# Reading a minibinder's interface with an ImmA/IrrE peptidase

The target, an ImmA/IrrE family metallo-endopeptidase: MEFNAVNAVLNSHWDGRLPVRPDLIAHRMGIEVLPIVSDGNNSNQCGYAEITDSGRRVIAYNTLDPHSRIRFTLAHELGHHVLDHTKQGRKLREYSNQDWNDGNYIEERDANRFAAELLMPEDAIKTLINKEKIYSIPHLASRFDVSEEAMYWRMKNLGYL

The starting minibinder, 87 residues long: MSERDRAFLRMLKEQLRRIEESVEEAMKAVGDDYPEYYELLETVEEKAEEIEEDIRNGAPLEELHRKIEGLADAKAFGDALFGPEKR

Computed backbone of the complex, before any changes:
Amino acid sequence: MEFNAVNAVLNSHWDGRLPVRPDLIAHRMGIEVLPIVSDGNNSNQCGYAEITDSGRRVIAYNTLDPHSRIRFTLAHELGHHVLDHTKQGRKLREYSNQDWNDGNYIEERDANRFAAELLMPEDAIKTLINKEKIYSIPHLASRFDVSEEAMYWRMKNLGYL
Amino acid sequence: MSERDRAFLRMLKEQLRRIEESVEEAMKAVGDDYPEYYELLETVEEKAEEIEEDIRNGAPLEELHRKIEGLADAKAFGDALFGPEKR
């Protein structure tokens, strides 16, 4: 009976289909998904999570990113909303090293964990292995539409490796 | 190669360098205290070196972009799953 924010989201808003679609889950939660369209050379914006002045919740992604990066970004930014990191403002994704005890680092780490768990739910992994007899990392990664590296670390974390 | 392509390649090289730097710093910080995490860091380091070789061999920019972004995302997952806790 362990509470888990990812499980709460999946139980309430996931259609049970693979690959998990973080954009669809966000929509069902009333969170707007916005493309960032850059036509200049000044700055390529990272994805973000925001609560606007009017109280609307937004997650945004860079349309120039590869497909897999967009999915990860949306899952990550959704994590910021679910974990209450956004407190009426914009939460920008961090790319550089952080002090591991810094509050910003902890929030980014927790959002990354949220994203891994959302995109690769343990129950779905168990079903693929036990019912569909899919064991290989390439096949699992294909079903979840994640990189083989991401799938490998998830499987290792869950104790299957 | 166009100037746009050269600029993009420079950006990719910098992103890869930042991943490598992050790995080196983490290895020094944790030493032997987190062996599973250290193994992850070694794996990321090995993958980064493979991409460096791909760059030297003139791999397509689209392939390099995919590999570098995938490595960054995989490291982010690994850090979140295996990295030191906040205490």

The binder's third helix lies across a target surface that includes Arg69, Phe72, Arg109, Arg113 and Ala116. Its second helix meets target Trp153 and Lys156, while its first helix and tail loop reach target Trp100.

All structures and binding outcomes here are computed, with no measurements behind them. Each variant makes substitutions in the reference, the best binder so far, and is compared with it.

## Helix 2 and the tail

Problem: Do Leu40Lys and Glu85Tyr together make the binder stick better in the model?

Solution: No, they make predicted binding worse. In the reference, binder Leu40 rests against target Trp153, and binder Glu85 forms a salt bridge with target Arg113. The pair puts a charge at a hydrophobic contact and removes one from an ion pair. Either could hurt, but the variant cannot be placed reliably on the target.

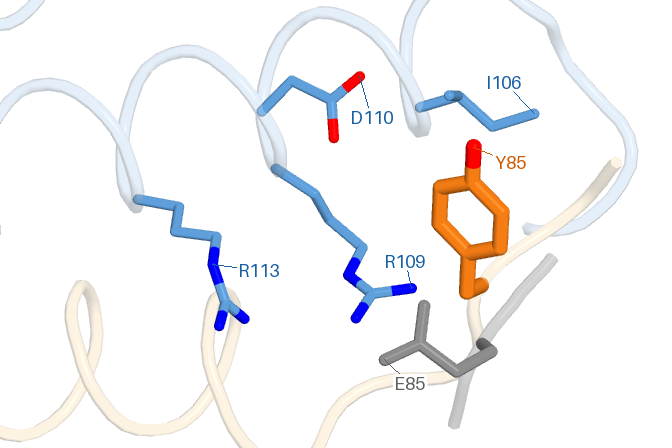
Glu85Tyr, with the old side chain gray, the new one orange, and target Ile106, Arg109, Asp110 and Arg113 blue. Throughout, dashed lines are the polar contacts of just the one model drawn; the description keeps to bonds found in a majority of the models.

## The far end of helix 3

Problem: Suppose someone swaps in Ala80Gln. Is that a predicted upgrade?

Solution: No, a predicted downgrade. Binder Ala80 nestles against target Arg109, Asn112 and Arg113, with a backbone hydrogen bond to Arg113. With glutamine, no dependable binding arrangement emerges, perhaps because the longer side chain lacks room.

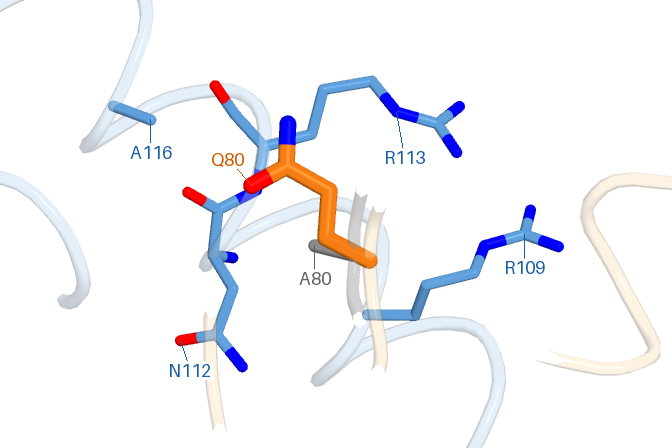
Ala80Gln beside target Arg109, Asn112, Arg113 and Ala116.

Problem: Would one expect Ala80Gln with Lys86Asp to bind less well than the reference?

Solution: Yes, weaker binding is expected. Binder Lys86 touches target Ile106 in the reference, a contact the short aspartate may not reach. This variant's placement is also uncertain, and since Ala80Gln is unfavorable alone, the effect of Lys86Asp remains unknown.

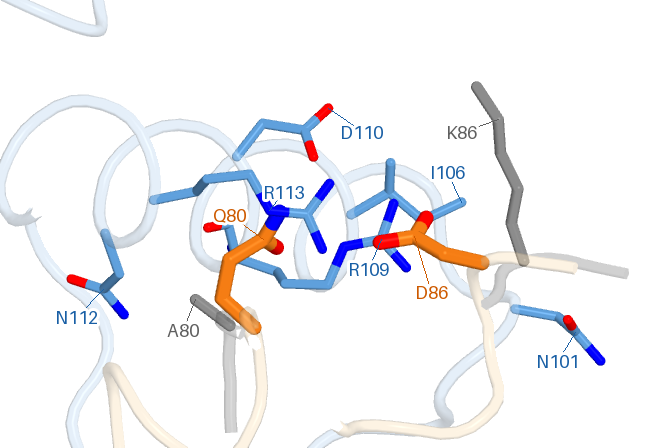
Ala80Gln and Lys86Asp, overlaid on the reference pose, near target Ile106, Arg109, Asn112 and Arg113.

Problem: Is Ala76His with Phe77Tyr neutral for predicted binding?

Solution: Yes, the pair is computed to be neutral. Binder His76 leans on target Phe72, which alanine only grazes, and Tyr77 keeps the contacts with target Phe72, Ala116, Met120 and Ala150. Binder Leu81 gains packing while binder His65 and Asp73 lose some, so the effects may cancel. Neither substitution is kept.

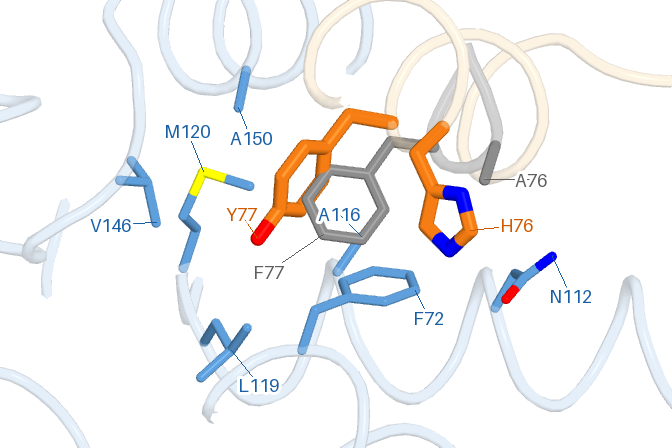
Ala76His and Phe77Tyr among target Phe72, Asn112, Ala116, Met120 and Ala150.

Problem: Does Phe82Tyr improve the modelled grip on the target?

Solution: No, it weakens predicted binding. Binder Phe82 lies against target Trp153, Lys156 and Asn157. Tyrosine adds only a hydroxyl, yet leaves the binder without a convincing placement. That polar group may lack space or a hydrogen-bond partner.

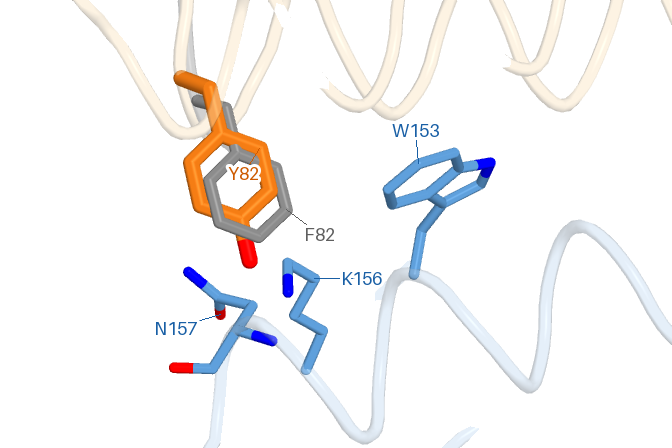
Phe82Tyr, overlaid on the reference pose, with target Trp153, Lys156 and Asn157.

Problem: Would swapping in Ala80Gly upgrade predicted binding?

Solution: Yes, it is a large predicted upgrade, and this variant becomes the reference. Glycine only brushes target Arg109, Asn112 and Arg113, where alanine presses against them. Binder Ala76, Phe77 and Leu81 gain contacts with target Phe72, Leu119 and Ala116, respectively, although others go, including binder Lys86 against target Ile106. Removing the methyl group plausibly relieves crowding and lets the helix settle, which also fits the glutamine result.

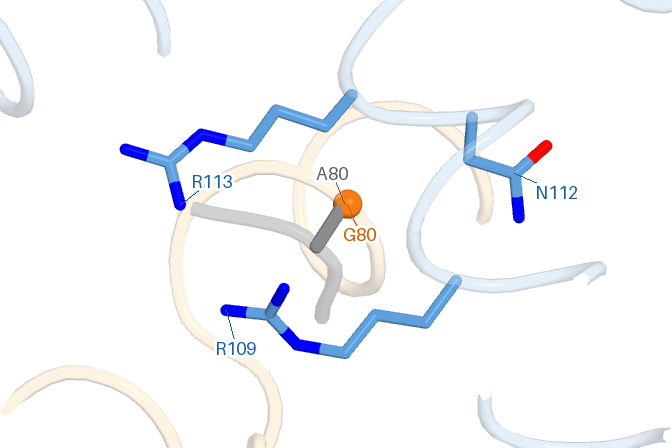
Ala80Gly facing target Arg109, Asn112 and Arg113.

## Helix 1, the arginine patch and the tail

Problem: Is weaker binding predicted for Arg18Glu?

Solution: No, comparable binding is predicted, and the reference stands. Binder Arg18, on helix 1, only skims target Ser43, and glutamate finds no lasting partner. Binder Lys47 and Glu69 gain packing elsewhere without evident benefit. The position seems too peripheral for a charge reversal to matter.

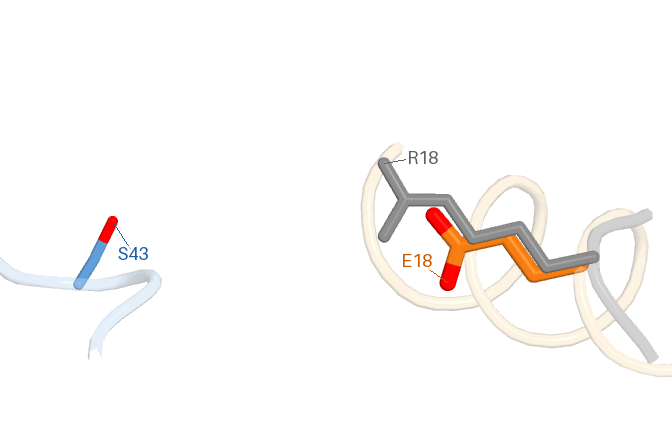
Arg18Glu near target Ser43.

Problem: Is Gly80Asp neutral as far as modelled binding goes?

Solution: No, it is predicted to be severely detrimental. An acid might seem suited to target Arg109 and Arg113, which binder Gly80 lightly touches, but the variant has no reliable bound arrangement. The need for space probably outweighs any charge attraction.

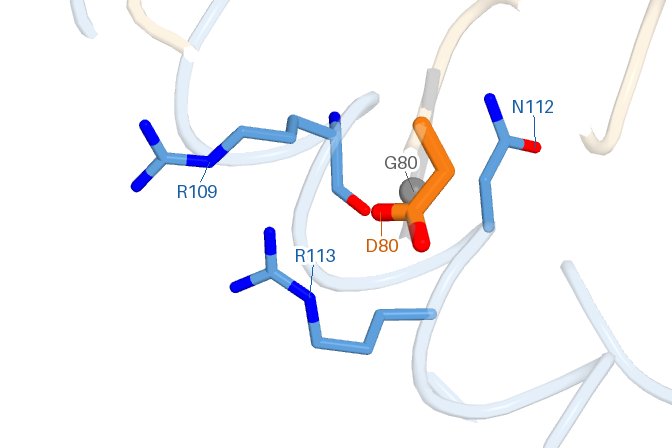
Gly80Asp beside target Arg109, Asn112 and Arg113.

Problem: Do Leu40Phe and Leu81His help the modelled binder stick?

Solution: No, predicted binding is far worse. Binder Phe40 still meets target Trp153. Binder His81 hydrogen-bonds to target Asn157 but gives up leucine's contacts with target Ala116 and Arg154, while binder Phe77 leaves target Leu119. Trading nonpolar packing for a polar contact may be costly, though the bulkier Phe40 could also contribute.

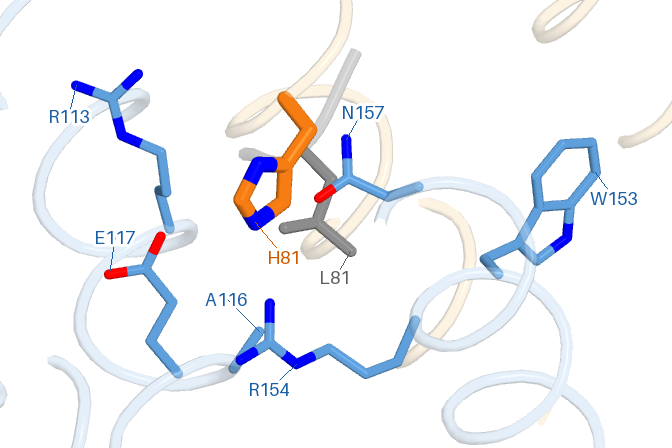
Leu81His among target Ala116, Trp153, Arg154 and Asn157.

Problem: Suppose Glu85Gln goes in. Is that a computed upgrade?

Solution: No, the prediction is more of a wash, so Glu85 stays. In this reference, binder Glu85 forms salt bridges with target Arg109 and Arg113. Glutamine loses them but still rests on Arg109, and binder Leu81 gains a backbone hydrogen bond to Arg113. These bridges appear dispensable, as ion pairs near water often are.

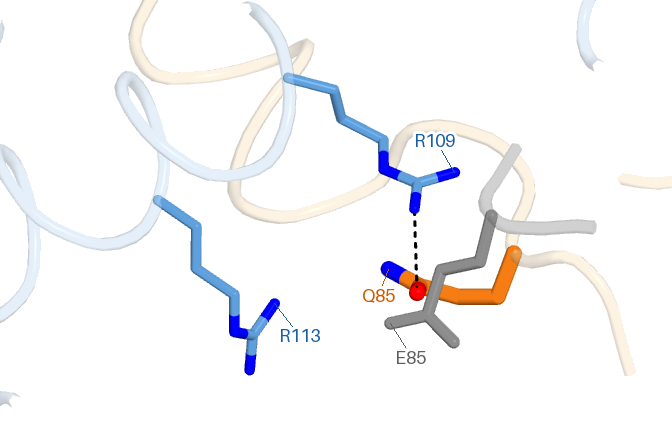
Glu85Gln with target Arg109 and Arg113.

Problem: Should the Arg87Asn variant be expected to bind less well?

Solution: No, similar binding is expected. The binder's terminal arginine grazes target Asn101, whereas asparagine hydrogen-bonds to the backbone of target Trp100. A bond at a presumably mobile chain end may be worth little, and the substitution is not kept.

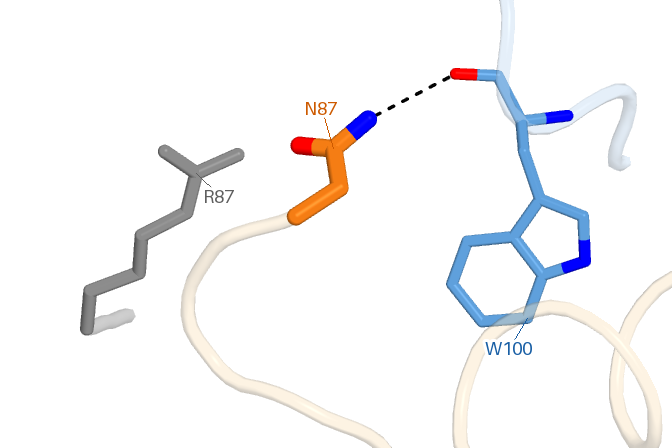
Arg87Asn near target Trp100, with the reference binder overlaid on the new pose.

Problem: Is Gly80Glu a neutral change in the model?

Solution: No, it is highly detrimental to predicted binding. Glycine's light contact with target Arg109, Asn112 and Arg113 gives way to a complex that cannot be modelled with confidence. Glutamate's longer reach does not rescue an acid here, again suggesting a shortage of room.

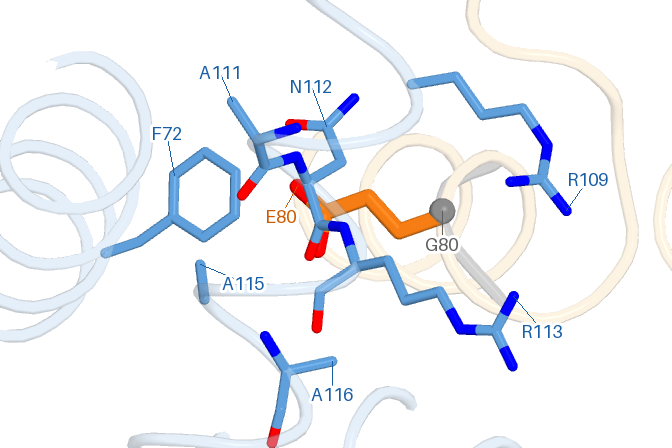
Gly80Glu, overlaid on the reference pose, among target Phe72, Arg109, Asn112, Arg113 and Ala116.

Problem: Does Arg18Ala make the binder stick better in the prediction?

Solution: No, predicted binding stays roughly where it is, and Arg18 remains. A faint contact with target Ser43 is exchanged for one with target Ser96. As with glutamate, the result suggests this side chain contributes little.

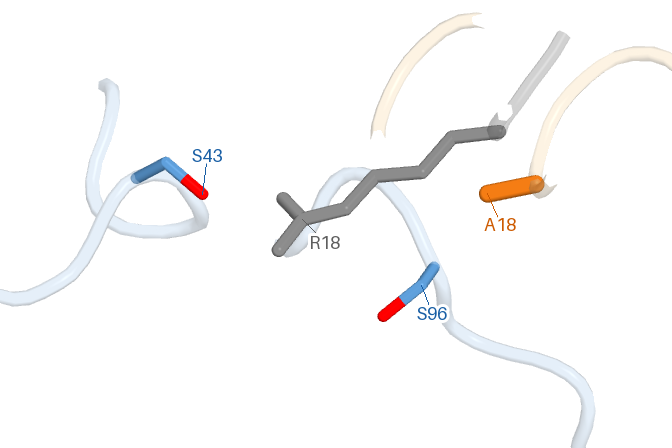
Arg18Ala with target Ser43 and Ser96.

Problem: Would Gly83Pro with Glu85Arg be a predicted upgrade?

Solution: No, a predicted downgrade. Binder Pro83 sits against target Arg109, which glycine hardly reaches. Binder Arg85 pairs with target Asp110 but brings positive charge close to target Arg109 and Arg113, glutamate's former partners. Repulsion is a plausible cause, although proline's restricted backbone could also be responsible.

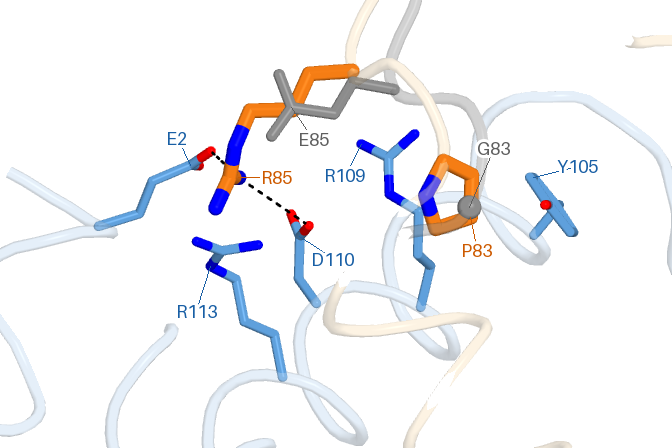
Gly83Pro and Glu85Arg near target Tyr105, Arg109, Asp110 and Arg113.

## Around target Glu149 and Phe72

Problem: Is the variant with Lys47Arg and Ala74Leu expected to bind less well than the reference?

Solution: No, better binding is predicted, and both substitutions join Gly80 in the reference. On helix 2, binder Arg47 makes a salt bridge with target Glu149, which lysine scarcely touches. Binder Leu74 retains alanine's contact with Glu149 and offers more nonpolar surface. Binder Glu39, Phe77 and Leu81 all gain contact with target Trp153, while some packing against target Phe72 and Leu119 goes. Either substitution, or both, could explain the gain.

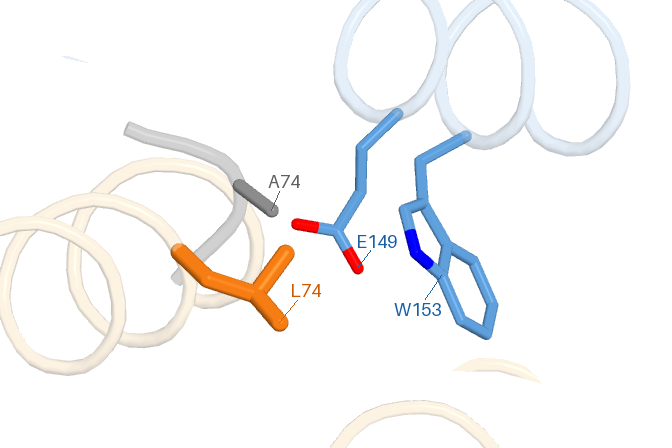
Ala74Leu beside target Glu149 and Trp153.

Problem: Is Phe77Ile neutral for computed binding?

Solution: No, it is predicted to be beneficial and is carried into the reference. Binder Ile77 keeps target Phe72 and Ala116 but relinquishes the ring's contacts with target Met120, Ala150 and Trp153; binder Leu81 also leaves Trp153. In return, binder Asp73 and Ala76 meet target Phe72, and binder Glu69 meets target Pro66. A smaller hydrophobic side chain may let the rest of helix 3 seat better.

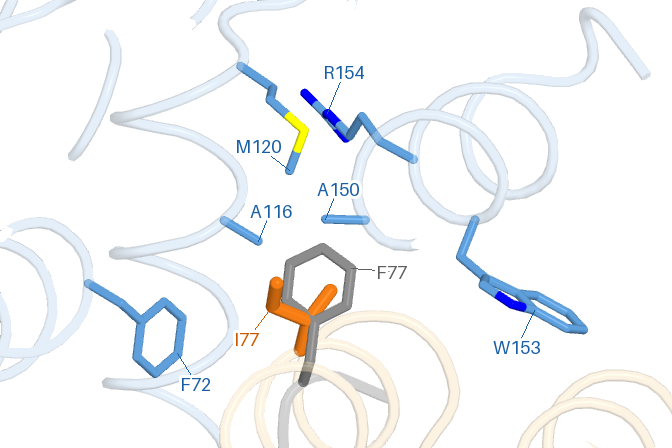
Phe77Ile among target Phe72, Ala116, Met120, Ala150 and Trp153.

## The target's flanking loops

Problem: Does Glu25Asp tighten predicted binding?

Solution: No, predicted binding is about the same, so the reference holds. Binder Glu25 hydrogen-bonds to target Asn97 in the starting design but has no consistent partner in this reference. Aspartate keeps the charge and merely brushes Asn97, so little seems to be at stake.

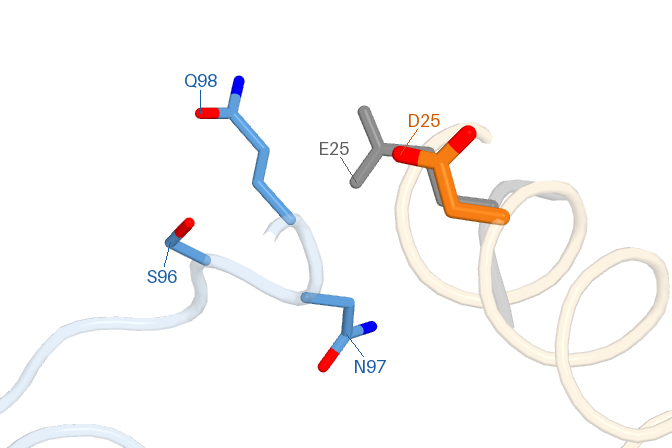
Glu25Asp near target Ser96, Asn97 and Gln98.

Problem: Suppose someone swaps in Arg66Glu. Does the model see an upgrade?

Solution: No, it predicts a wash, and the substitution is not kept. On helix 3, binder Glu66 settles against target Pro66, which arginine only grazes. Proline offers neither residue a charged partner, which may explain the indifference.

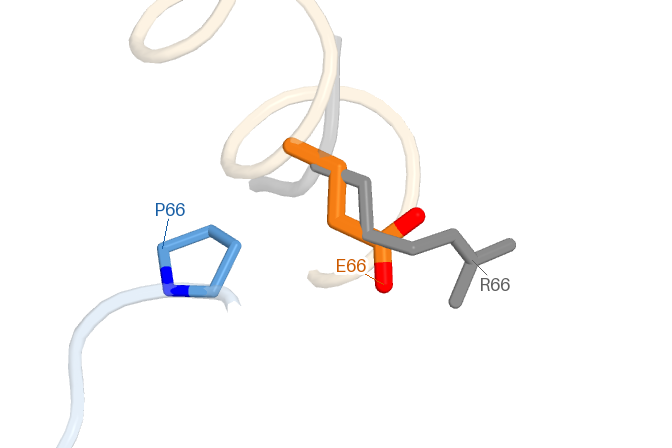
Binder Arg66Glu next to target Pro66.

## The interface as a whole

The best design carries Lys47Arg, Ala74Leu, Phe77Ile and Ala80Gly. It is predicted to bind far better than the start, and its interface is modelled with confidence.

Its sequence: MSERDRAFLRMLKEQLRRIEESVEEAMKAVGDDYPEYYELLETVEERAEEIEEDIRNGAPLEELHRKIEGLADLKAIGDGLFGPEKR

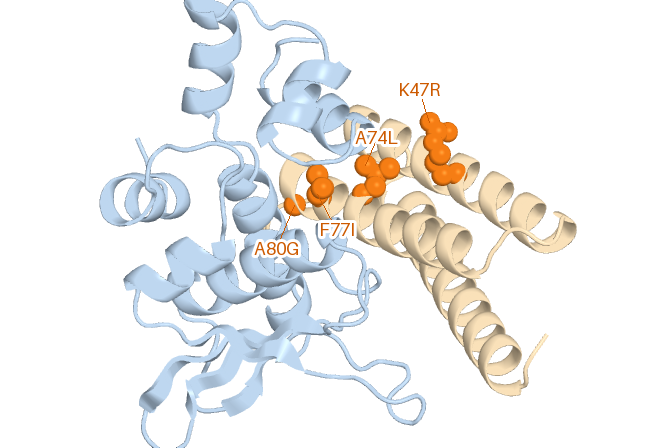
The final complex, with the target pale blue, the binder pale orange, and side chains that differ from the start as orange spheres.

Above all, the predictions favor glycine at binder position 80, opposite target Arg109, Asn112 and Arg113. Even alanine appears too large there, and glutamine, aspartate and glutamate are all disfavored.

Around that spot, the predictions favor hydrophobic side chains. Binder position 77 prefers isoleucine to phenylalanine against target Phe72 and Ala116. Binder Leu81 covers target Ala116, Arg154 and Asn157, while binder Leu40, Leu74 and Phe82 gather around target Trp153. Tyrosine at 82 weakens predicted binding, as do the variants that replace Leu40 or Leu81, though neither leucine is tested alone.

Complementary charges complete the modelled interface: binder Glu69 and Asp73 with target Arg69, binder Glu39 with target Lys156, and binder Arg47 with target Glu149. The evidence supports Arg47 and Leu74 only as a pair. At binder position 85, glutamate and glutamine fare alike, while arginine and tyrosine appear only in unfavorable double variants and warrant caution. Binder positions 18, 25, 66 and 87 accept the substitutions tried with little predicted effect, so the predictions favor attention to how helices 2 and 3 fit the target.